Our target is a MerR family transcriptional regulator from Actinomycetota, possibly just one domain of it.

Target sequence: MNADRHTGPAGRDLAAEQAVELTVVARQAGVKIVHVRRYLEFGLFEPHPAAVAETPRFDPSSAARVARAERLRRDLGLNYAGAVLACELLDRISELKARL

Starting nanobody, numbered sequentially along the chain: QVQLQESGGGLVQAGGSLRLSCAASGRFFSWYNFGWFRKAPGKEREFVAAISWSDDSTYYADSVKGRFAFSRDNAKNTVYLQMNSLKPEDTAVYYCVAVLLGPGPSPDPEDYDYWGQGTQVTVSS

Computed backbone of the complex, before any changes:
């Protein structure tokens, strides 16, 4: 049985191959690149750890986080820090509910 | 977010040299494009130089080509503008600017998200 090969480094390598550039995150989120840069700087999402250091890449799920943060920023009049905090709090609420 | 702190400005006679420094604090220094703009009294803000994050390629305004050299030190999180053969026309407040993961060095002030406070350069004749 080769469970380590199917669940170990190969899984990380496959995830790195699916990682995308920042412009793709912006396109998939439907958010202008200027806002996506701000969200990255405020820690809403992080560069994929296996990505090439010279060209940062990101998990495709980052686009959904960016879209949510941008809706909160626009709809509630938050600044970027506030939108990121709101997303983090909503994640925490979801985690607590799952423990119910 | 990045914070930019300029230094190295001052009074110098024509033909002299100054080196401006811009220290950047925060994450991702090596992925920022940096630039320098300047503002003289009675004039519009003017592009001076830019440096790209991806390959350190540089772009200069025609008025400073051959006299100014822009460089980056990733180990010190600092960029430098070496200004040689200074002229009275170079007198201005110089601003360091930055943008994360910009597509290339840009002369457009709208392409930069962060602006330093500026440092005064005065070139006397």
């Amino acid at each position: 049985m080769n469970a380590d090969r199917h669940t170990g480094p190969a899984g990380r390598d496959l995830a790195a191959e699916q990682a995308v550039e920042l412009t793709v995150v912006a396109r998939q989120a439907g958010v202008k690149i200027v806002h996506v840069r701000r969200y990255l700087e405020f820690g809403l999402f992080e560069p994929h750890p296996a990505a090439v250091a010279e060209t940062p890449r990101f998990d495709p799920s980052s686009a959904a986080r960016v879209a949510r943060a941008e809706r909160l920023r626009r709809d509630l009049g938050l600044n970027y820090a506030g939108a990121v905090l709101a997303c983090e709090l909503l994640d925490r609420i979801s985690e607590l509910k799952a423990r119910l | 977010q990045v914070q930019l702190q300029e230094s190295g400005g001052g009074l110098v006679q024509a033909g002299g040299s100054l080196r401006l420094s811009c220290a950047a604090s925060g994450r991702f220094f090596s992925w920022y494009n940096f630039g320098w703009f300047r503002k003289a009294p009675g004039k519009e803000r003017e592009f001076v130089a830019a440096i790209s994050w991806s390959d350190d390629s540089t772009y200069y305004a025609d008025s400073v080509k051959g006299r100014f050299a822009f460089s980056r030190d990733n180990a010190k999180n600092t960029v430098y503008l070496q200004m040689n053969s200074l002229k009275p026309e170079d007198t201005a407040v110089y601003y360091c600017v930055a943008v994360l993961l910009g597509p290339g060095p840009s002369p457009d002030p709208e392409d930069y998200d962060y602006w330093g406070q500026g440092t005064q350069v005065t070139v006397s004749s």

Every structure and binding outcome here is a computed prediction, with no experimental measurement behind it.

We begin in the binder's CDR1. Provided leucine stands in place of Trp31, the hold on the target is predicted to loosen sharply. Tryptophan lies against the target's Pro47 and Pro56, while leucine reaches only Pro56, probably because it is too small to span the pair. The starting design remains our parent, the best design so far.

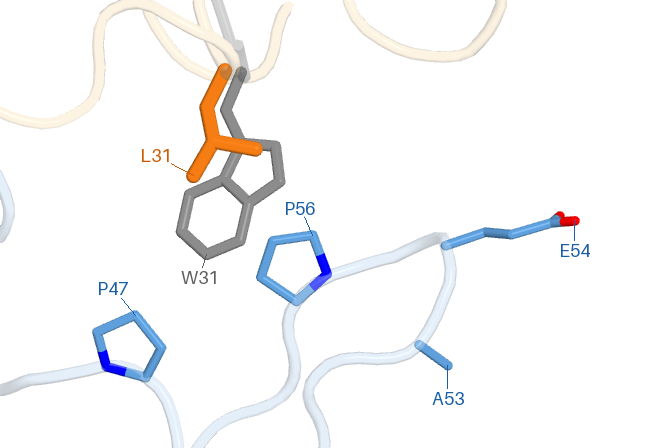
Leucine in place of Trp31 near the target's Pro47 and Pro56, with the old side chain gray, the new one orange and target residues blue. Here and below, any dashes link polar atoms that lie close in one sampled model; the discussion ignores those that don't recur across predictions.

When phenylalanine is modeled in place of Leu100, in CDR3, the complex is destabilized. The ring still touches the target's Arg37, Leu40 and Glu41, but the backbone hydrogen bond to Arg37 goes. The binder's Val99 also leaves Arg37, and its Leu101 leaves the target's Leu22. The extra bulk seems to displace the loop, and a new salt bridge from the binder's Asp113 to the target's Arg38 does not compensate.

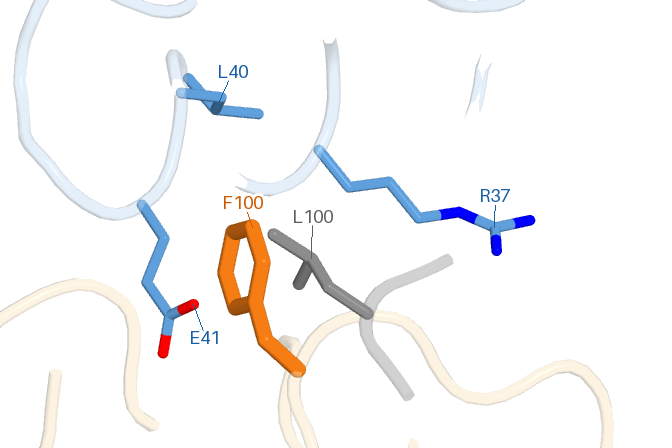
Phenylalanine in place of Leu100, with the target's Arg37, Leu40 and Glu41.

With lysine in place of Ser54, in CDR2, the variant's predicted grip is tighter than before. Neither residue makes a steady contact with the target, so the contacts do not explain the gain. This variant becomes the parent.

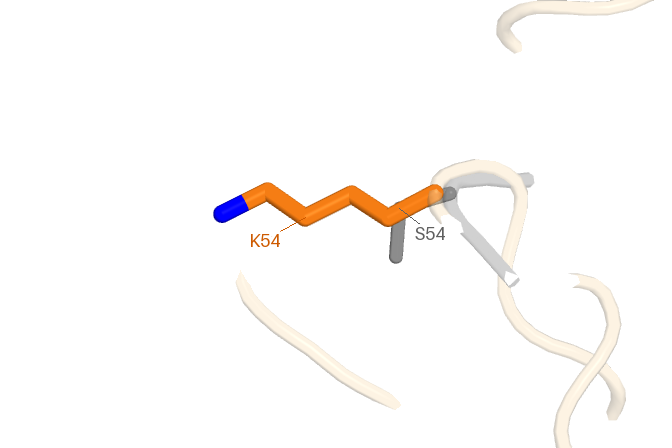
Lysine in place of Ser54, with no target residue near enough to draw.

Bearing glutamate in place of Val99, in CDR3, the binder is expected to bind much less strongly. Glutamate keeps valine's packing against the target's Arg37 and adds a salt bridge to it, which leaves the loss unexplained. An attractive charge pair alone is evidently no guarantee, and valine stays.

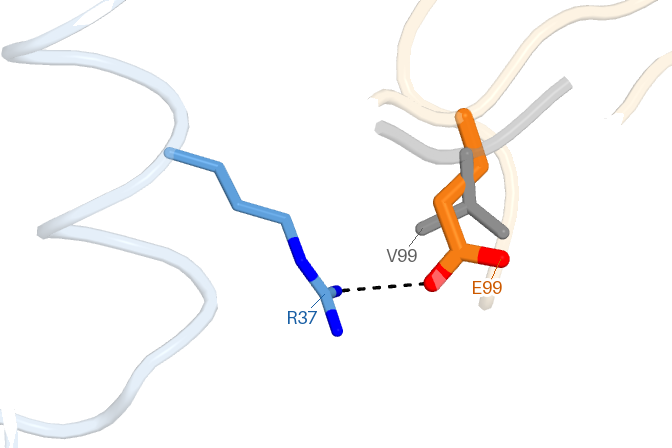
Glutamate in place of Val99, beside the target's Arg37.

Provided phenylalanine stands in place of Trp31, the binder's hold is predicted to loosen. Like leucine, it keeps the target's Pro56 and loses Pro47, though the penalty is smaller. An aromatic face suits proline rings, but a single ring appears too small here.

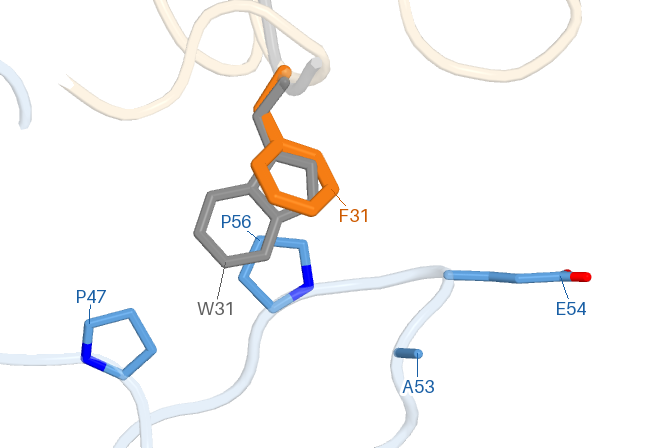
Phenylalanine in place of Trp31, near the target's Pro47 and Pro56.

When serine is modeled in place of Arg27, in CDR1, the complex is destabilized. Arginine forms a salt bridge with the target's Glu46. Serine, short and uncharged, finds no lasting partner, so the parent keeps arginine.

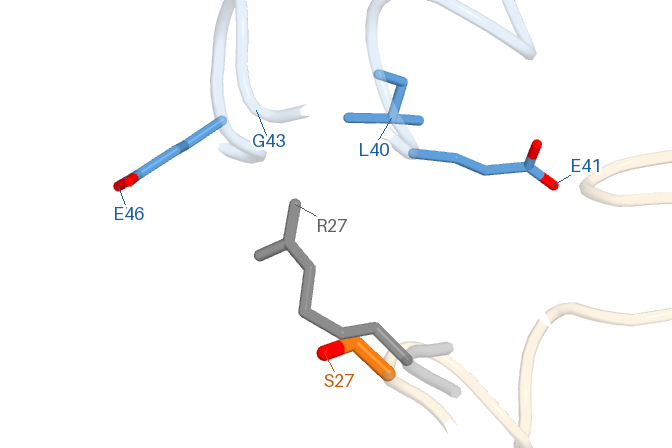
Serine in place of Arg27, with the target's Leu40 and Glu46.

With methionine in place of Pro103, in CDR3, the computed grip is about as tight as before. Proline only grazes the target's Arg37, and methionine makes no steady contact, so there seems to be little at stake here. The parent is unchanged.

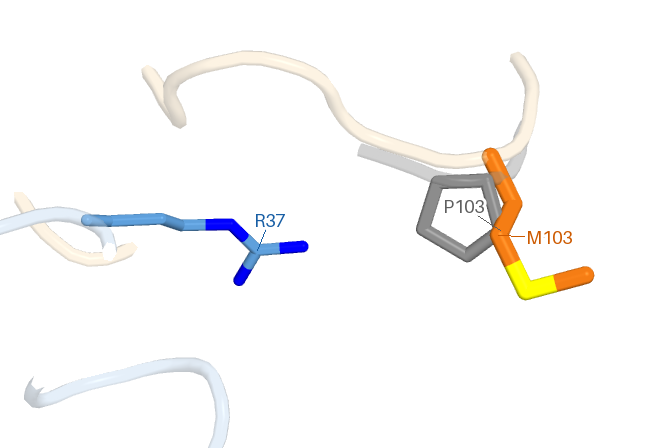
Methionine in place of Pro103, near the target's Arg37.

Bearing aspartate in place of Leu101, in CDR3, the binder is predicted to bind far less strongly. Leucine nestles against the target's Leu22 and Pro56, whereas the variant cannot be placed reliably on the target. A likely reason is the cost of pulling a charged group out of water onto a nonpolar patch.

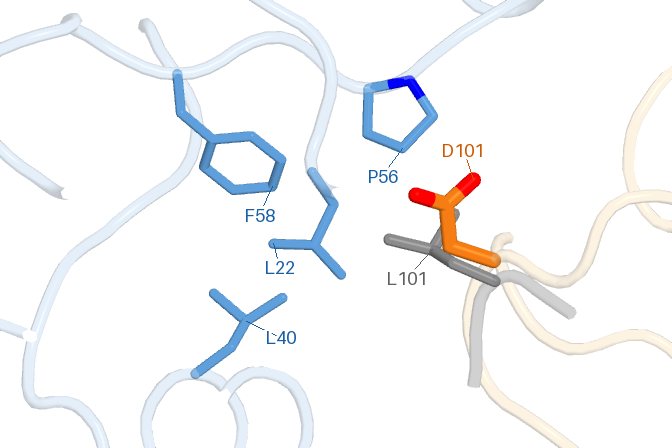
Aspartate in place of Leu101, with the target's Leu22, Leu40, Pro56 and Phe58.

Provided threonine stands in place of Asp113, in CDR3, the hold is predicted to tighten. Aspartate merely brushes the target's Val34, Arg37 and Arg38, while threonine settles against Arg38. Arginine has a hydrocarbon stem as well as a charge, and threonine's methyl group may suit it. The new parent carries Lys54 and Thr113.

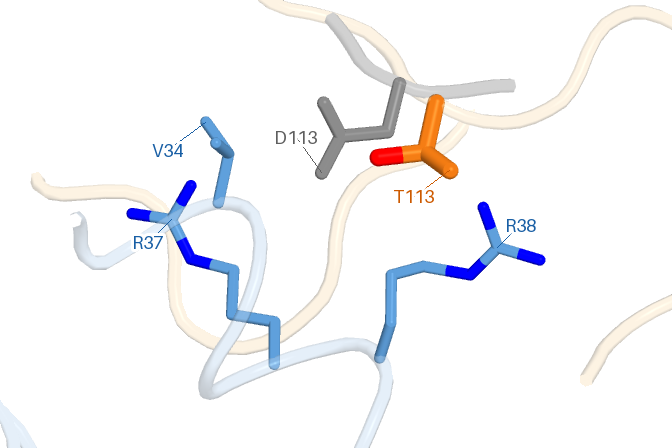
Threonine in place of Asp113, with the target's Val34, Arg37 and Arg38.

When asparagine is modeled in place of Phe28, in CDR1, the complex is greatly destabilized. Phenylalanine rests on the target's Leu40 and Pro47, and the variant has no dependable binding position. A small polar amide is presumably a poor cover for that greasy surface.

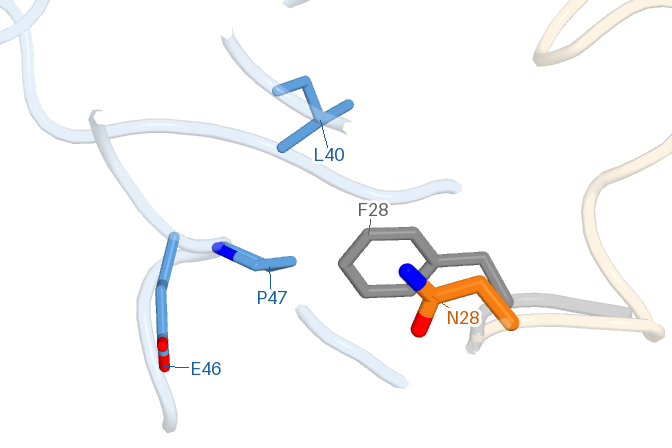
Asparagine in place of Phe28, near the target's Leu40 and Pro47.

With lysine in place of Leu100, the predicted grip is far looser than before. Leucine packs against the target's Arg37, Leu40 and Glu41, and its backbone hydrogen-bonds to Arg37. With lysine, the binding arrangement becomes uncertain. A positive charge beside Arg37 may be unwelcome, even with Glu41 nearby. Taken with the phenylalanine variant, this suggests that both shape and nonpolar character matter here.

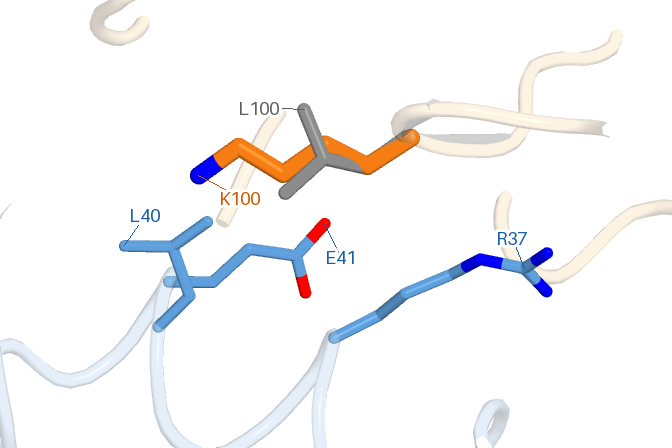
Lysine in place of Leu100, overlaid on the parent's pose, with the target's Arg37, Leu40 and Glu41.

Bearing tyrosine in place of Arg27, the binder is expected to bind much less strongly. In this parent, arginine pairs with the target's Glu46 and hydrogen-bonds to the backbone of its Leu40. Tyrosine keeps neither interaction and makes no other steady contact. Since serine also loses ground, the position probably needs a positive charge at the end of a long, flexible arm.

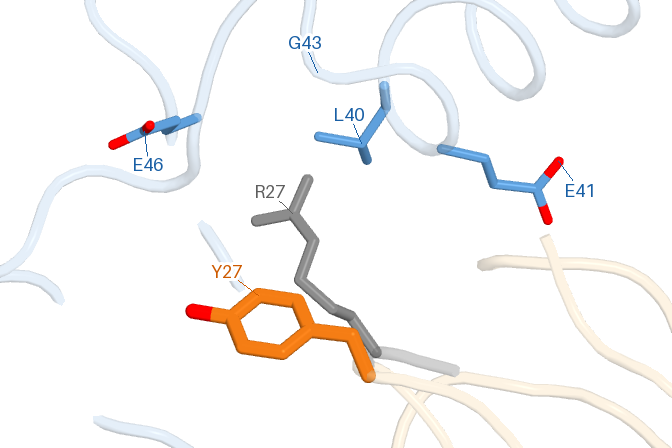
Tyrosine in place of Arg27, with the target's Leu40 and Glu46.

Provided valine stands in place of Trp31, the hold is predicted to loosen drastically. Here tryptophan covers the target's Pro47 and Pro56 and also hydrogen-bonds to the backbone of its Glu54. Valine lacks both the broad ring and the donor group, and the model gives no trustworthy placement. Every smaller residue tried here falls short of tryptophan.

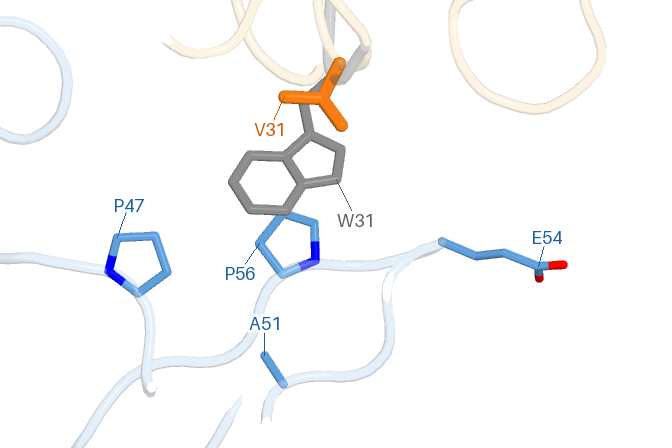
Valine in place of Trp31, with the target's Pro47, Glu54 and Pro56.

When isoleucine is modeled in place of Tyr32, in CDR1, the complex is destabilized. Tyrosine hydrogen-bonds to the target's Glu41. Isoleucine has no hydroxyl to offer and loses touch with the target, which plausibly accounts for the drop. Tyrosine stays.

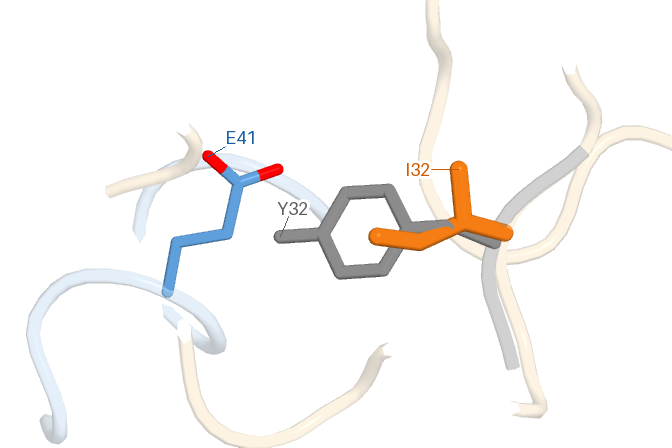
Isoleucine in place of Tyr32, beside the target's Glu41.

With glutamate in place of Val99, now in the parent carrying Thr113, the predicted grip is tighter than before. Glutamate still packs against the target's Arg37, but this time it forms salt bridges with both Arg37 and Arg38. The binder's Thr113 and Tyr114 gain hydrogen bonds to Arg38, and Tyr114 packs against it too. This variant becomes the parent.

Recall that the same mutation was strongly unfavorable earlier. The two backgrounds differ only at binder position 113, so perhaps Asp113 repelled the glutamate or competed for the arginines. A mutation's value can depend on its neighbors.

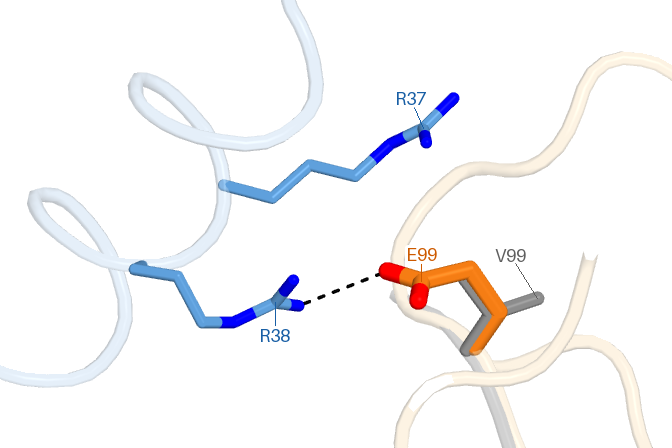
Glutamate in place of Val99, with the target's Arg37 and Arg38.

Bearing proline in place of Glu99, the binder is predicted to bind far less strongly, and its position on the target is uncertain. Proline cannot form glutamate's salt bridges to the target's Arg37 and Arg38. Its ring may also distort the backbone leading into the binder's Leu100 and Leu101, so we keep glutamate.

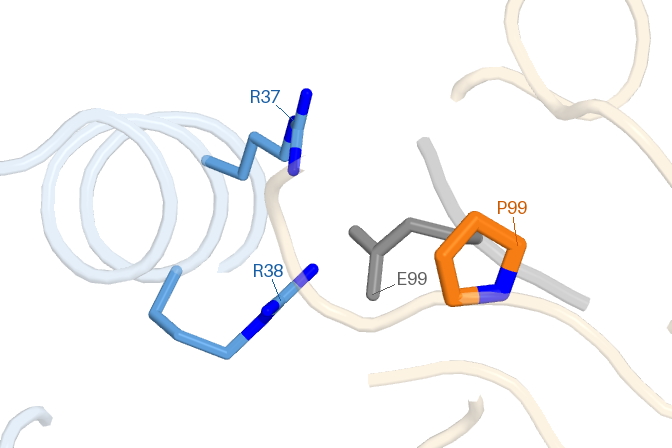
Proline in place of Glu99, overlaid on the parent's pose, with the target's Arg37 and Arg38.

Our best design therefore carries lysine in place of Ser54, glutamate in place of Val99 and threonine in place of Asp113. It is predicted to bind far better than the starting nanobody, with a confidently modeled interface.

Final sequence: QVQLQESGGGLVQAGGSLRLSCAASGRFFSWYNFGWFRKAPGKEREFVAAISWKDDSTYYADSVKGRFAFSRDNAKNTVYLQMNSLKPEDTAVYYCVAELLGPGPSPDPEDYTYWGQGTQVTVSS

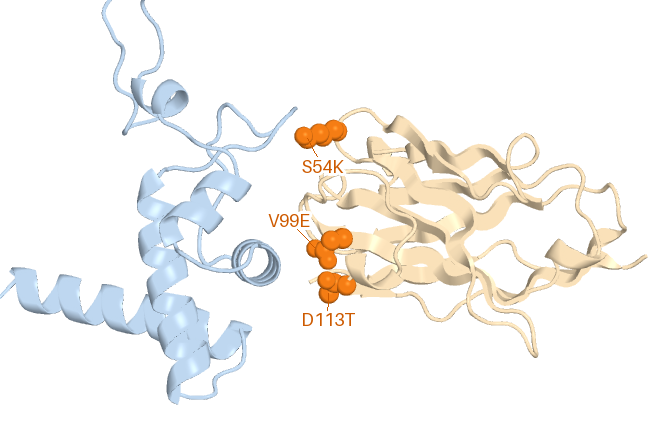
The whole final complex, with the target pale blue, the binder pale orange and the side chains that differ from the start as orange spheres.

So what does this target want? The predictions favor large aromatics over its proline-rich loop: the binder's Trp31 across Pro47, Val52 and Pro56, and its Phe28 on Leu40 and Pro47. They favor leucine at binder positions 100 and 101, with side chains reaching the target's Leu40, Leu22 and Pro56 and backbones hydrogen-bonded to Arg37. The binder's Trp53, on Thr55 and Pro56, and Gln1, on Phe42, also make contact but were never varied.

Around that core, the models prefer matched polar partners. The binder's Arg27 meets the target's Glu46, and its Tyr32 and the untested Tyr114 meet Glu41. The target's Arg37 and Arg38 are best served by Glu99, together with the neutral Thr113. The binder's Lys54 is favored for reasons the contacts do not reveal.

The predictions argue against shrinking Trp31, putting polar or charged groups at binder positions 28, 100 or 101, and forcing a ring into position 100. They also disfavor giving up the polar groups of Arg27 or Tyr32, placing proline at 99, and combining Glu99 with Asp113.